Nanobody variants against a Prevotellaceae uracil-DNA glycosylase-like domain-containing protein

Target, a uracil-DNA glycosylase-like domain-containing protein from Prevotellaceae: MPTEVCEALDKYQPEYVVVWGKRLWDKMPGERWQDGEPIVVDGCSTATGAYLLNNGRRVKTMAVNHPSVGYSWDYWYRVLEKFFLH

Starting nanobody, numbered sequentially along the chain: EVQLVESGGGVVQPGGSLRLSCAASGFTFSSYSTYWYRQAAGIERELIASIFFFGLIIYVKSVKGRFTISRDNSENTMYLQMNSLRAEDTGLYYCAKMYLPSDEGLVFIGDGADYWGQGTLVTVSS

Predicted structure:
Amino acid sequence: MPTEVCEALDKYQPEYVVVWGKRLWDKMPGERWQDGEPIVVDGCSTATGAYLLNNGRRVKTMAVNHPSVGYSWDYWYRVLEKFFLH
Amino acid sequence: EVQLVESGGGVVQPGGSLRLSCAASGFTFSSYSTYWYRQAAGIERELIASIFFFGLIIYVKSVKGRFTISRDNSENTMYLQMNSLRAEDTGLYYCAKMYLPSDEGLVFIGDGADYWGQGTLVTVSS
């Protein structure tokens, strides 16, 4: 649930978060969120951003959706490669 | 309790191969996203390979095509097969696992990992 997500982020202090699927992405908390630069692959844009933790650190976050028409594992692989480049 | 034990490091010539192992206890690899990291002298620890719980495998560009991550569920062990080794691959190699606050599909990556191994040293030199 959204409140538990922010508590977990504060507790575990990850460098990155990857969210599996649109349904979970749409339920992610809006509080402490900052939009970042989108990642563009093959003309398709994937939103990224960061959560601001209680100690001021930022956790880069994006979603990977279930493969479907217009999406492939090759596409998501290439997006994630760029995401992990700092 | 969760434990991760890396092994398989050693000294190898450039162009050689090594296979690293990460034995787990207290959890089942197949239920989690898990990672290999490395740390060379004077450099921050870097993620090099991942297996996400939803099946996707990711490598960073510097190792793609040379390293292969895999799991053996019967041994509850994760592997990193390292081929065509280079001097810049020298470093301390770690496996890592993230605690998921729920099985709702969040993957936490990085220094906030719940559990890290002690590391296994890989030295590539002639």
């Amino acid at each position: 649930m959204p409140t538990e997500v922010c508590e977990a982020l504060d507790k575990y202090q990850p460098e990155y978060v990857v969210v599996w699927g649109k349904r979970l992405w749409d339920k992610m908390p809006g509080e402490r969120w900052q939009d970042g630069e989108p990642i563009v692959v093959d003309g398709c844009s994937t939103a990224t951003g960061a959560y601001l933790l209680n100690n001021g650190r930022r956790v880069k976050t994006m979603a990977v959706n279930h493969p479907s028409v217009g999406y492939s594992w090759d596409y998501w692989y290439r997006v994630l490669e760029k995401f992990f480049l700092h | 309790e969760v434990q991760l034990v890396e092994s398989g490091g050693g000294v190898v010539q450039p162009g050689g191969s090594l296979r690293l192992s990460c034995a787990a206890s207290g959890f089942t690899f197949s239920s989690y996203s898990t990672y290999w990291y490395r740390q060379a002298a004077g450099i921050e620890r870097e993620l090099i390979a991942s297996i996400f719980f939803f099946g996707l495998i990711i490598y960073v560009k510097s190792v793609k095509g040379r390293f292969t991550i895999s799991r053996d569920n019967s041994e509850n062990t994760m592997y990193l097969q390292m081929n065509s080794l280079r001097a810049e691959d020298t470093g301390l190699y770690y496996c890592a696992k993230m605690y998921l606050p729920s099985d709702e599909g969040l993957v936490f990556i990085g220094d906030g990992a719940d559990y890290w191994g002690q590391g296994t040293l890989v030295t590539v030199s002639s």

All structures and outcomes here were computed rather than measured, and real binding may differ.

Round 1 made the edit Leu106Phe in the binder's CDR3 loop. Computationally, this variant bound unfavorably compared with the starting design, the first parent. Leu106 had nestled among target Val5, Val19, Leu24 and Met28, whereas the phenylalanine variant could not be placed reliably. A rigid ring may have fitted this hydrophobic pocket poorly, and leucine stayed.

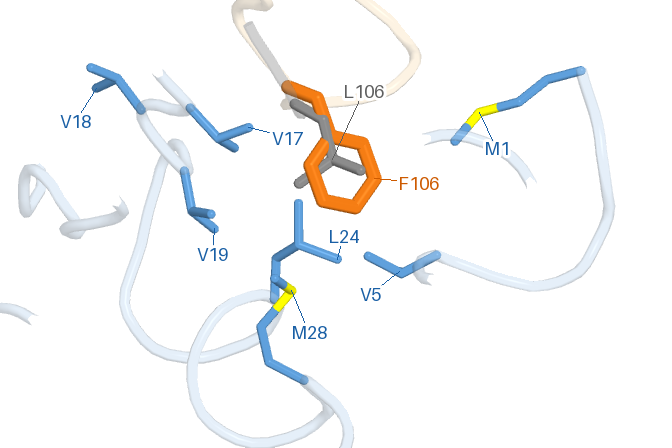
Leu106Phe, with the old side chain gray, the new one orange and target residues blue, including Val5, Val19, Leu24 and Met28. In every panel, a dashed line is a polar contact in that particular model; a bond that most other predictions lack is treated as absent in the text.

In round 2, the predicted verdict on Tyr99Leu in CDR3 was improved binding, and this variant became the parent. Leucine rested against target Tyr12 as tyrosine had, while binder Leu106 lost contact with target Val5. An aliphatic side chain apparently sufficed here, though the contacts did not explain the gain.

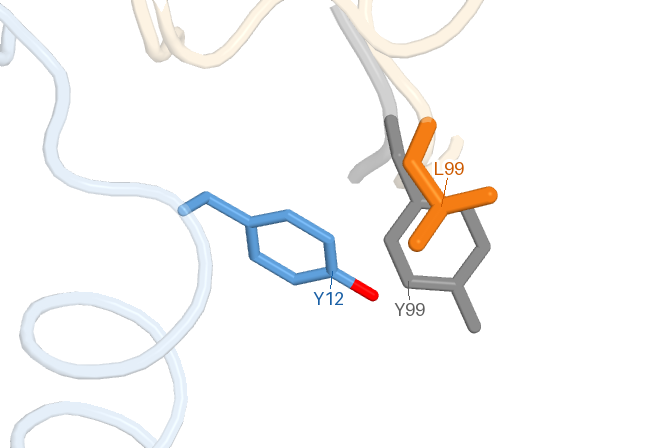
Tyr99Leu beside target Tyr12.

When Asp111Arg was introduced into CDR3 in round 3, the modelled complex was weaker, and the edit was dropped. Aspartate had only grazed target Gln13, Glu15 and Arg57. Arginine put a positive charge near Arg57, and repulsion may have outweighed a new contact between binder Leu56 and target Tyr77 in this parent.

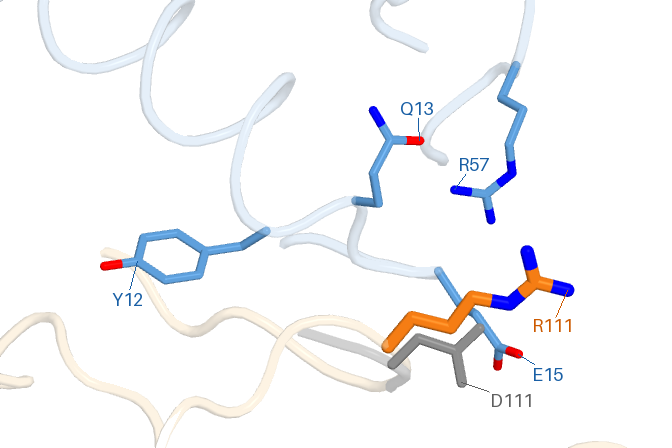
Asp111Arg near target Gln13, Glu15 and Arg57.

In round 4 of the screen, Leu56Ile in CDR2 was predicted to weaken binding and was not kept. Isoleucine retained leucine's contacts with target Trp73 and Trp76 and added Tyr77 and Leu80. Binder Ile58 also reached target Glu81, but binder Lys64 no longer lay against target Tyr77. The branch near the backbone may have shifted how the loop met this helix.

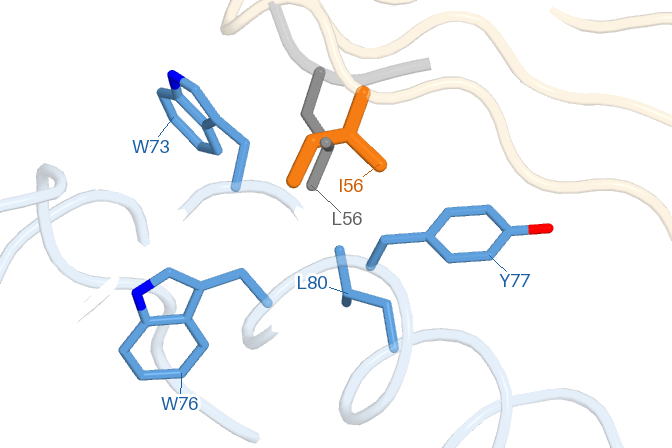
Leu56Ile with target Trp73, Trp76, Tyr77 and Leu80.

The Phe54Ile variant of round 5 was expected to bind far less avidly than the parent. In CDR2, Phe54 had bridged target Trp20, Val64 and Trp73, and with isoleucine no dependable binding arrangement emerged. These tryptophans probably favored a broad aromatic partner, and phenylalanine stayed.

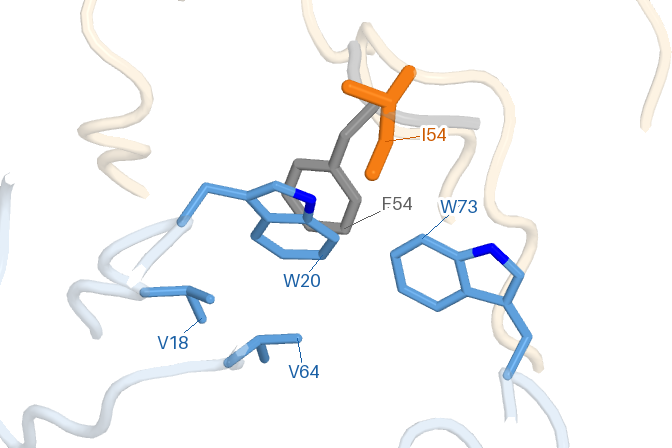
Phe54Ile among target Trp20, Val64 and Trp73.

Round 6 combined Phe54Met, Val107Trp and Phe108Ile. Computationally, this binder compared unfavorably with the parent and was set aside. Besides the ring at 54, the edits replaced CDR3 Val107, which had met target Val18 through both backbone and side chain, and Phe108, which had sat among target Ala8, Leu9, Tyr12, Pro14 and Val17. The new pose was uncertain, and no single edit could be blamed.

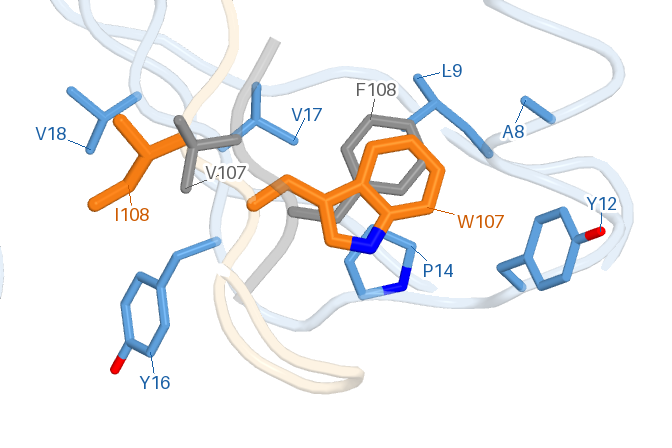
Val107Trp and Phe108Ile with target Leu9, Tyr12, Pro14, Val17 and Val18.

In round 7, the computed verdict on Gly105Ser in CDR3 was greatly reduced binding, so glycine remained. Its backbone had hydrogen-bonded to that of target Trp20, while the serine variant had no trustworthy pose. Glycine allows backbone angles that other residues resist, which the loop may have needed here.

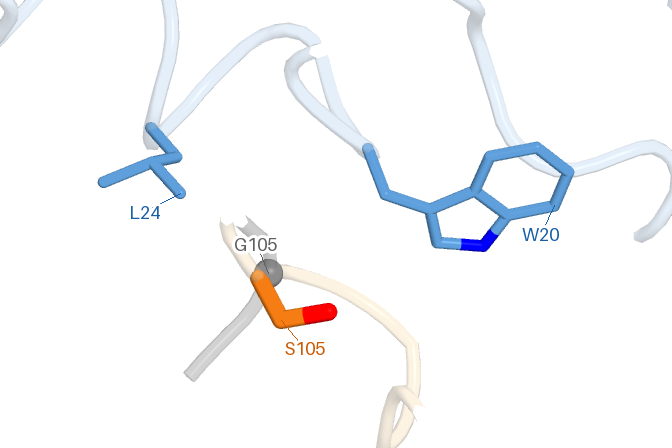
Gly105Ser beside target Trp20 and Leu24.

When Leu99Tyr, Glu104Ser and Asp111Arg were introduced together into CDR3 in round 8, the modelled complex was tighter, and all three passed into the parent. The restored Tyr99 kept the contact with target Tyr12, and Ser104, like glutamate, only brushed target Leu24. Arg111 now lay against target Glu15 and Arg57, despite sharing the latter's charge. Tyr99 and Arg111 had each fared worse in single comparisons, which hinted at Ser104 or a combined effect, but no variant isolated the serine.

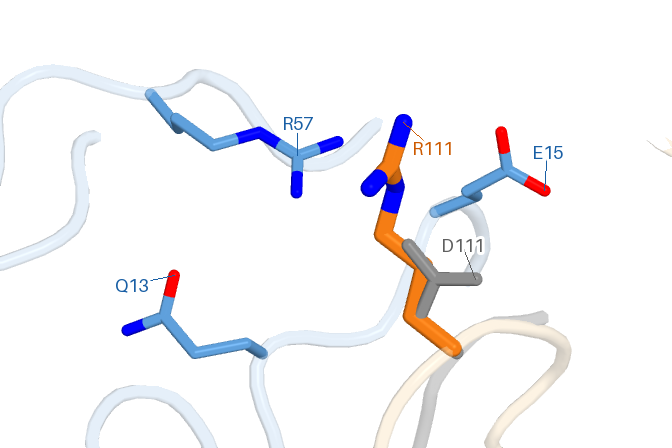
Asp111Arg with target Gln13, Glu15 and Arg57.

In round 9, Ser104Gln was predicted to weaken binding sharply and was discarded. Serine's faint touch on target Leu24 gave way to no lasting contact. Binder Ala113 lost its backbone hydrogen bond to target Tyr12 and its contact with Pro14, although binder Lys64 gained a hydrogen bond to target Tyr77 and binder Asp114 reached target Tyr12. The longer side chain may have altered the loop's shape.

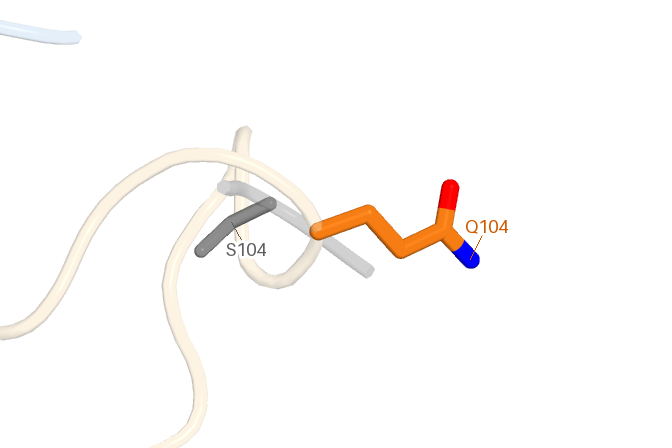
Ser104Gln, with no target residue near enough to be drawn.

The Ala113Met variant of round 10 was expected to bind more avidly than the parent, and replaced it. Methionine at this CDR3 position gave up alanine's contacts with target Tyr12 and Pro14 and found no stable partner. Side-chain contacts from binder Phe52, Leu106 and Val107 to target Phe84, Leu24 and Val18, respectively, also disappeared. These losses left the improvement unexplained.

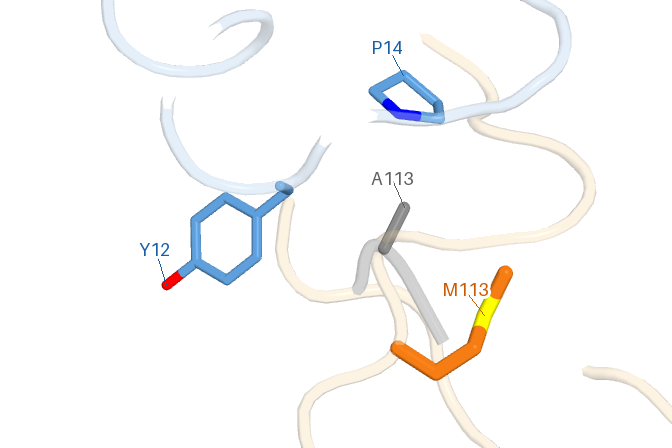
Ala113Met near target Tyr12 and Pro14.

Round 11 tried Leu56Arg in CDR2. Computationally, the binder carrying it bound very unfavorably compared with the parent, which was retained. Leucine had leaned on target Trp73, whereas the arginine variant found no convincing placement. A long, charged side chain was probably ill suited to this largely hydrophobic helix face.

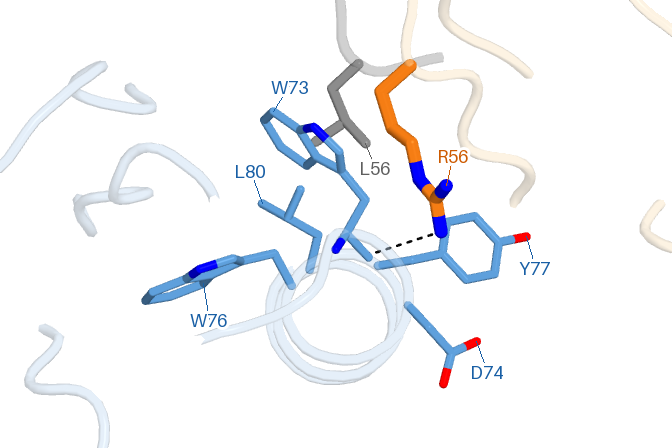
Leu56Arg with target Trp73, Trp76, Tyr77 and Leu80.

In round 12, the predicted verdict on Tyr99Lys was much reduced binding, and tyrosine stayed. Lysine scarcely reached target Tyr12, and new contacts from binder Leu56, Lys64 and Arg111 did not compensate. Both tyrosine and leucine had covered that ring, suggesting a need for uncharged, hydrophobic bulk.

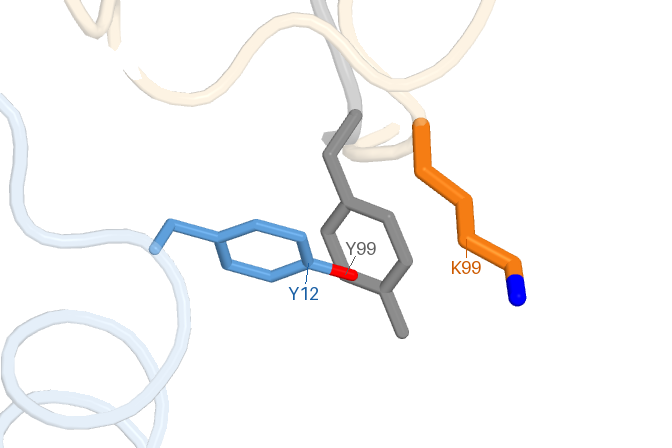
Tyr99Lys beside target Tyr12.

When Ser104Pro was introduced in round 13, the modelled complex was far weaker, and the parent stood. Serine had only skimmed target Met1 and Leu24, yet the proline variant could not be positioned with confidence. Proline's constrained backbone may have distorted the approach to neighboring Gly105.

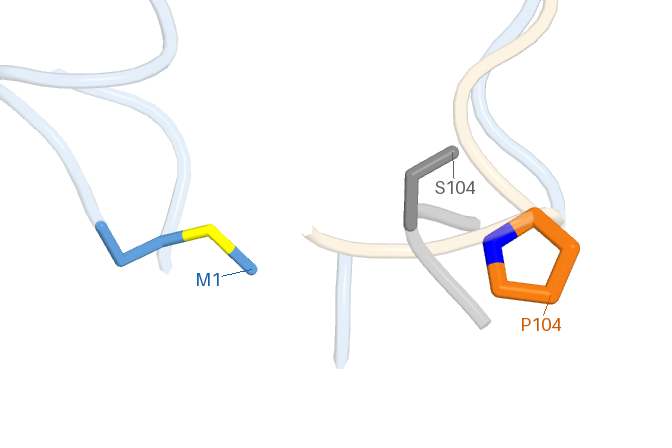
Ser104Pro near target Met1.

In round 14, Ile58Tyr in CDR2 with Ser104Asp and Phe108Ile in CDR3 was predicted to weaken binding greatly, and none was kept. Tyr58 added target Glu81 and Phe84 to isoleucine's Tyr77 and Leu80, and Asp104 remained peripheral. Ile108 held target Pro14 but lost Leu9, Tyr12 and Val17. An underfilled pocket was a plausible cause, though the edits were not separated.

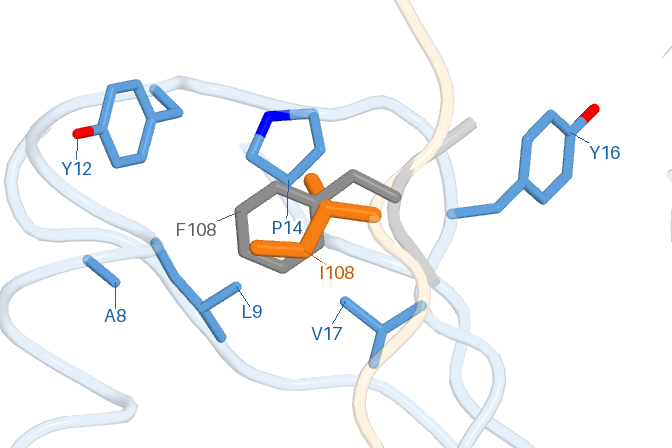
Phe108Ile among target Leu9, Tyr12, Pro14 and Val17.

The round 15 variant, with Phe52Arg, Leu106Val and Arg111Lys, was expected to bind far less avidly than the parent and was dropped. Phe52 in CDR2 had covered target Val18, Leu106 had met target Val5, Val19 and Met28, and Arg111 had hydrogen-bonded to the backbone of target Gln13. No reliable pose remained. Lost hydrophobic contact at 52 or 106 may have contributed, but the individual effects were unresolved.

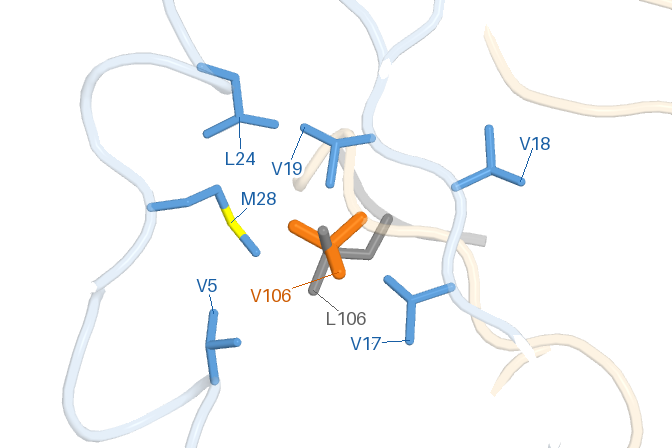
Leu106Val among target Val5, Val19, Leu24 and Met28.

Round 16 made the edit Gly105Arg. Computationally, this binder compared very unfavorably with the parent, and glycine was kept. Arginine preserved the backbone hydrogen bond with target Trp20 and added side-chain contact there, while binder Arg111 lost its bond to target Gln13. Together with the serine result, this suggested that a side chain at 105 strained the loop.

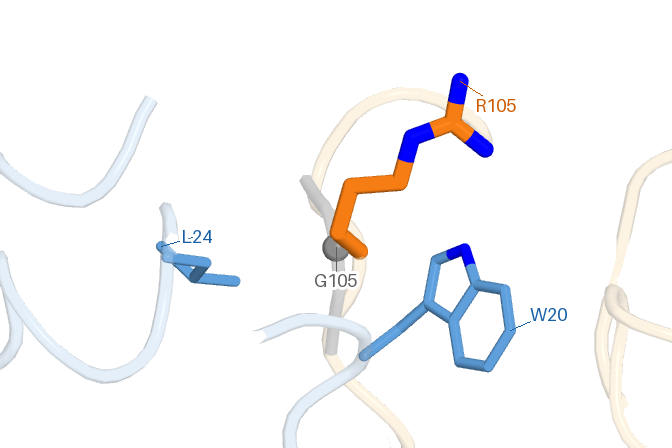
Gly105Arg beside target Trp20 and Leu24.

In round 17, the computed verdict on Leu106Ile was reduced binding, leaving the parent unchanged. Isoleucine still touched target Val5 and Met28 but exchanged Val19, on a strand, for Leu24, on a helix. Because these side chains are isomers, shape seemed to matter in this pocket as well as hydrophobicity.

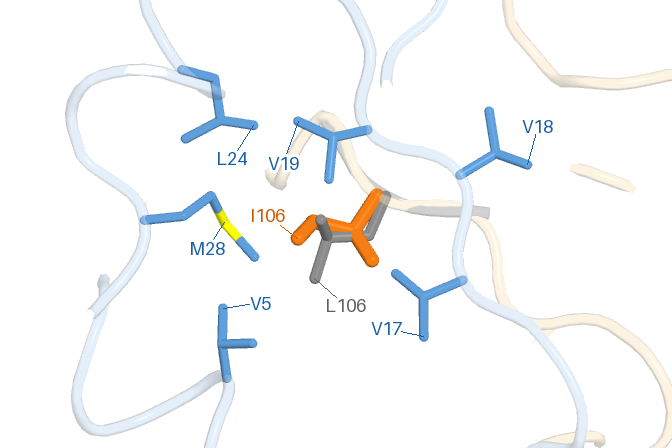
Leu106Ile with target Val5, Val19, Leu24 and Met28.

When Leu56Trp was introduced in round 18, the modelled complex was much weaker, and leucine stayed. Tryptophan spread beyond target Trp73 to Trp76, Tyr77 and Leu80. However, binder Phe53 lost target Trp20, and binder Phe54 lost target Val64 and Trp73. The large ring appeared to gain its contacts by displacing its CDR2 neighbors.

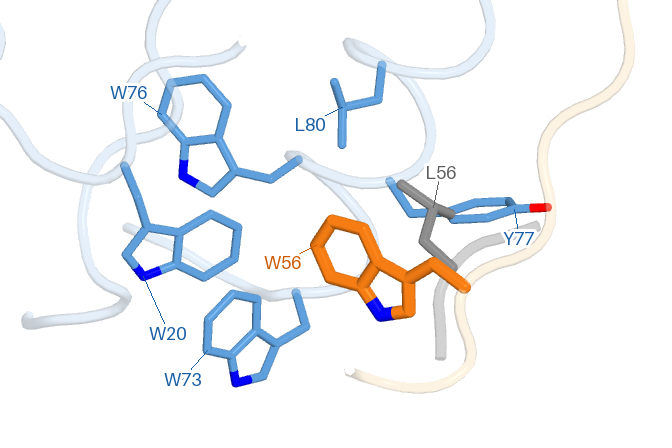
Leu56Trp with target Trp20, Trp73, Trp76, Tyr77 and Leu80, the old binder overlaid on the new pose.

In round 19, the combination of Phe54Ile, Ile109Met and Arg111Trp was predicted to weaken binding severely and was not adopted. Ile109 in CDR3 had paired its backbone with target Glu15 and Tyr16 and rested against Tyr16 and Phe84. Phe54 had bridged the target tryptophans, and Arg111 had bonded to target Gln13. The new pose was too uncertain to read. Phe54Ile had been very damaging alone, so little could be concluded about the other edits.

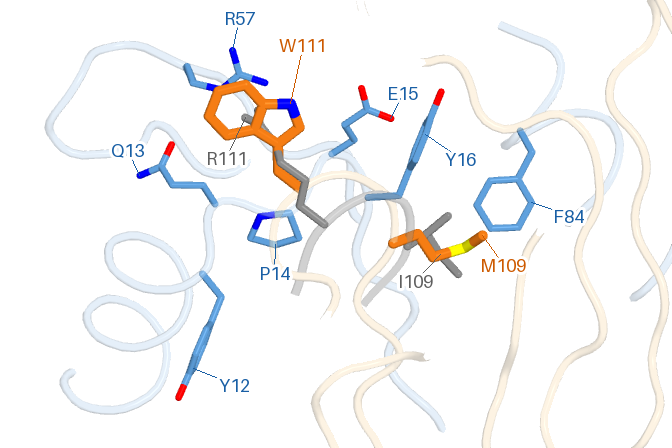
Ile109Met and Arg111Trp with target Gln13, Glu15, Tyr16, Arg57 and Phe84.

The best design was the parent from round 10, which differed from the start by Glu104Ser, Asp111Arg and Ala113Met. It was predicted to bind far better than the start, with a confidently modelled interface.

Final nanobody: EVQLVESGGGVVQPGGSLRLSCAASGFTFSSYSTYWYRQAAGIERELIASIFFFGLIIYVKSVKGRFTISRDNSENTMYLQMNSLRAEDTGLYYCAKMYLPSDSGLVFIGRGMDYWGQGTLVTVSS

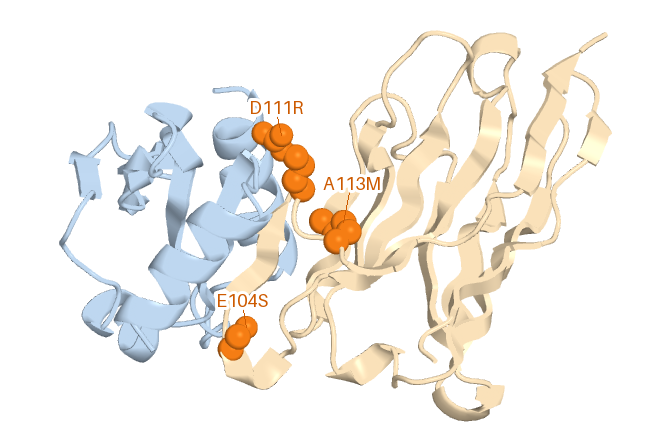
The final complex, with the target pale blue, the binder pale orange and side chains that differ from the start as orange spheres.

Overall, the predictions favored a CDR3 whose backbone paired with the target strand from Glu15 to Trp20, through binder Gly105, Val107 and Ile109. They preferred glycine at 105, leucine at 106 against target Val5, Val19 and Met28, and leucine or tyrosine at 99 against target Tyr12. Phenylalanine at 108 filled the pocket around target Leu9 and Val17, though it was only replaced alongside other edits. At the margins, Ser104 with Arg111, and then Met113, were favored for reasons the contacts did not settle.

In CDR2, the predictions favored an aromatic Phe54 between target Trp20 and Trp73, flanked by binder Phe52 and Phe53. The moderately sized Leu56 and Ile58 lay along the target helix, where the binder's framework Lys64 formed a salt bridge with target Glu81. The changes to avoid were positive charge at 56 or 99, a side chain at 105, glutamine or proline at 104, loss of the ring at 54, and reshaping the leucines at 56 and 106, even when the replacement touched more of the target.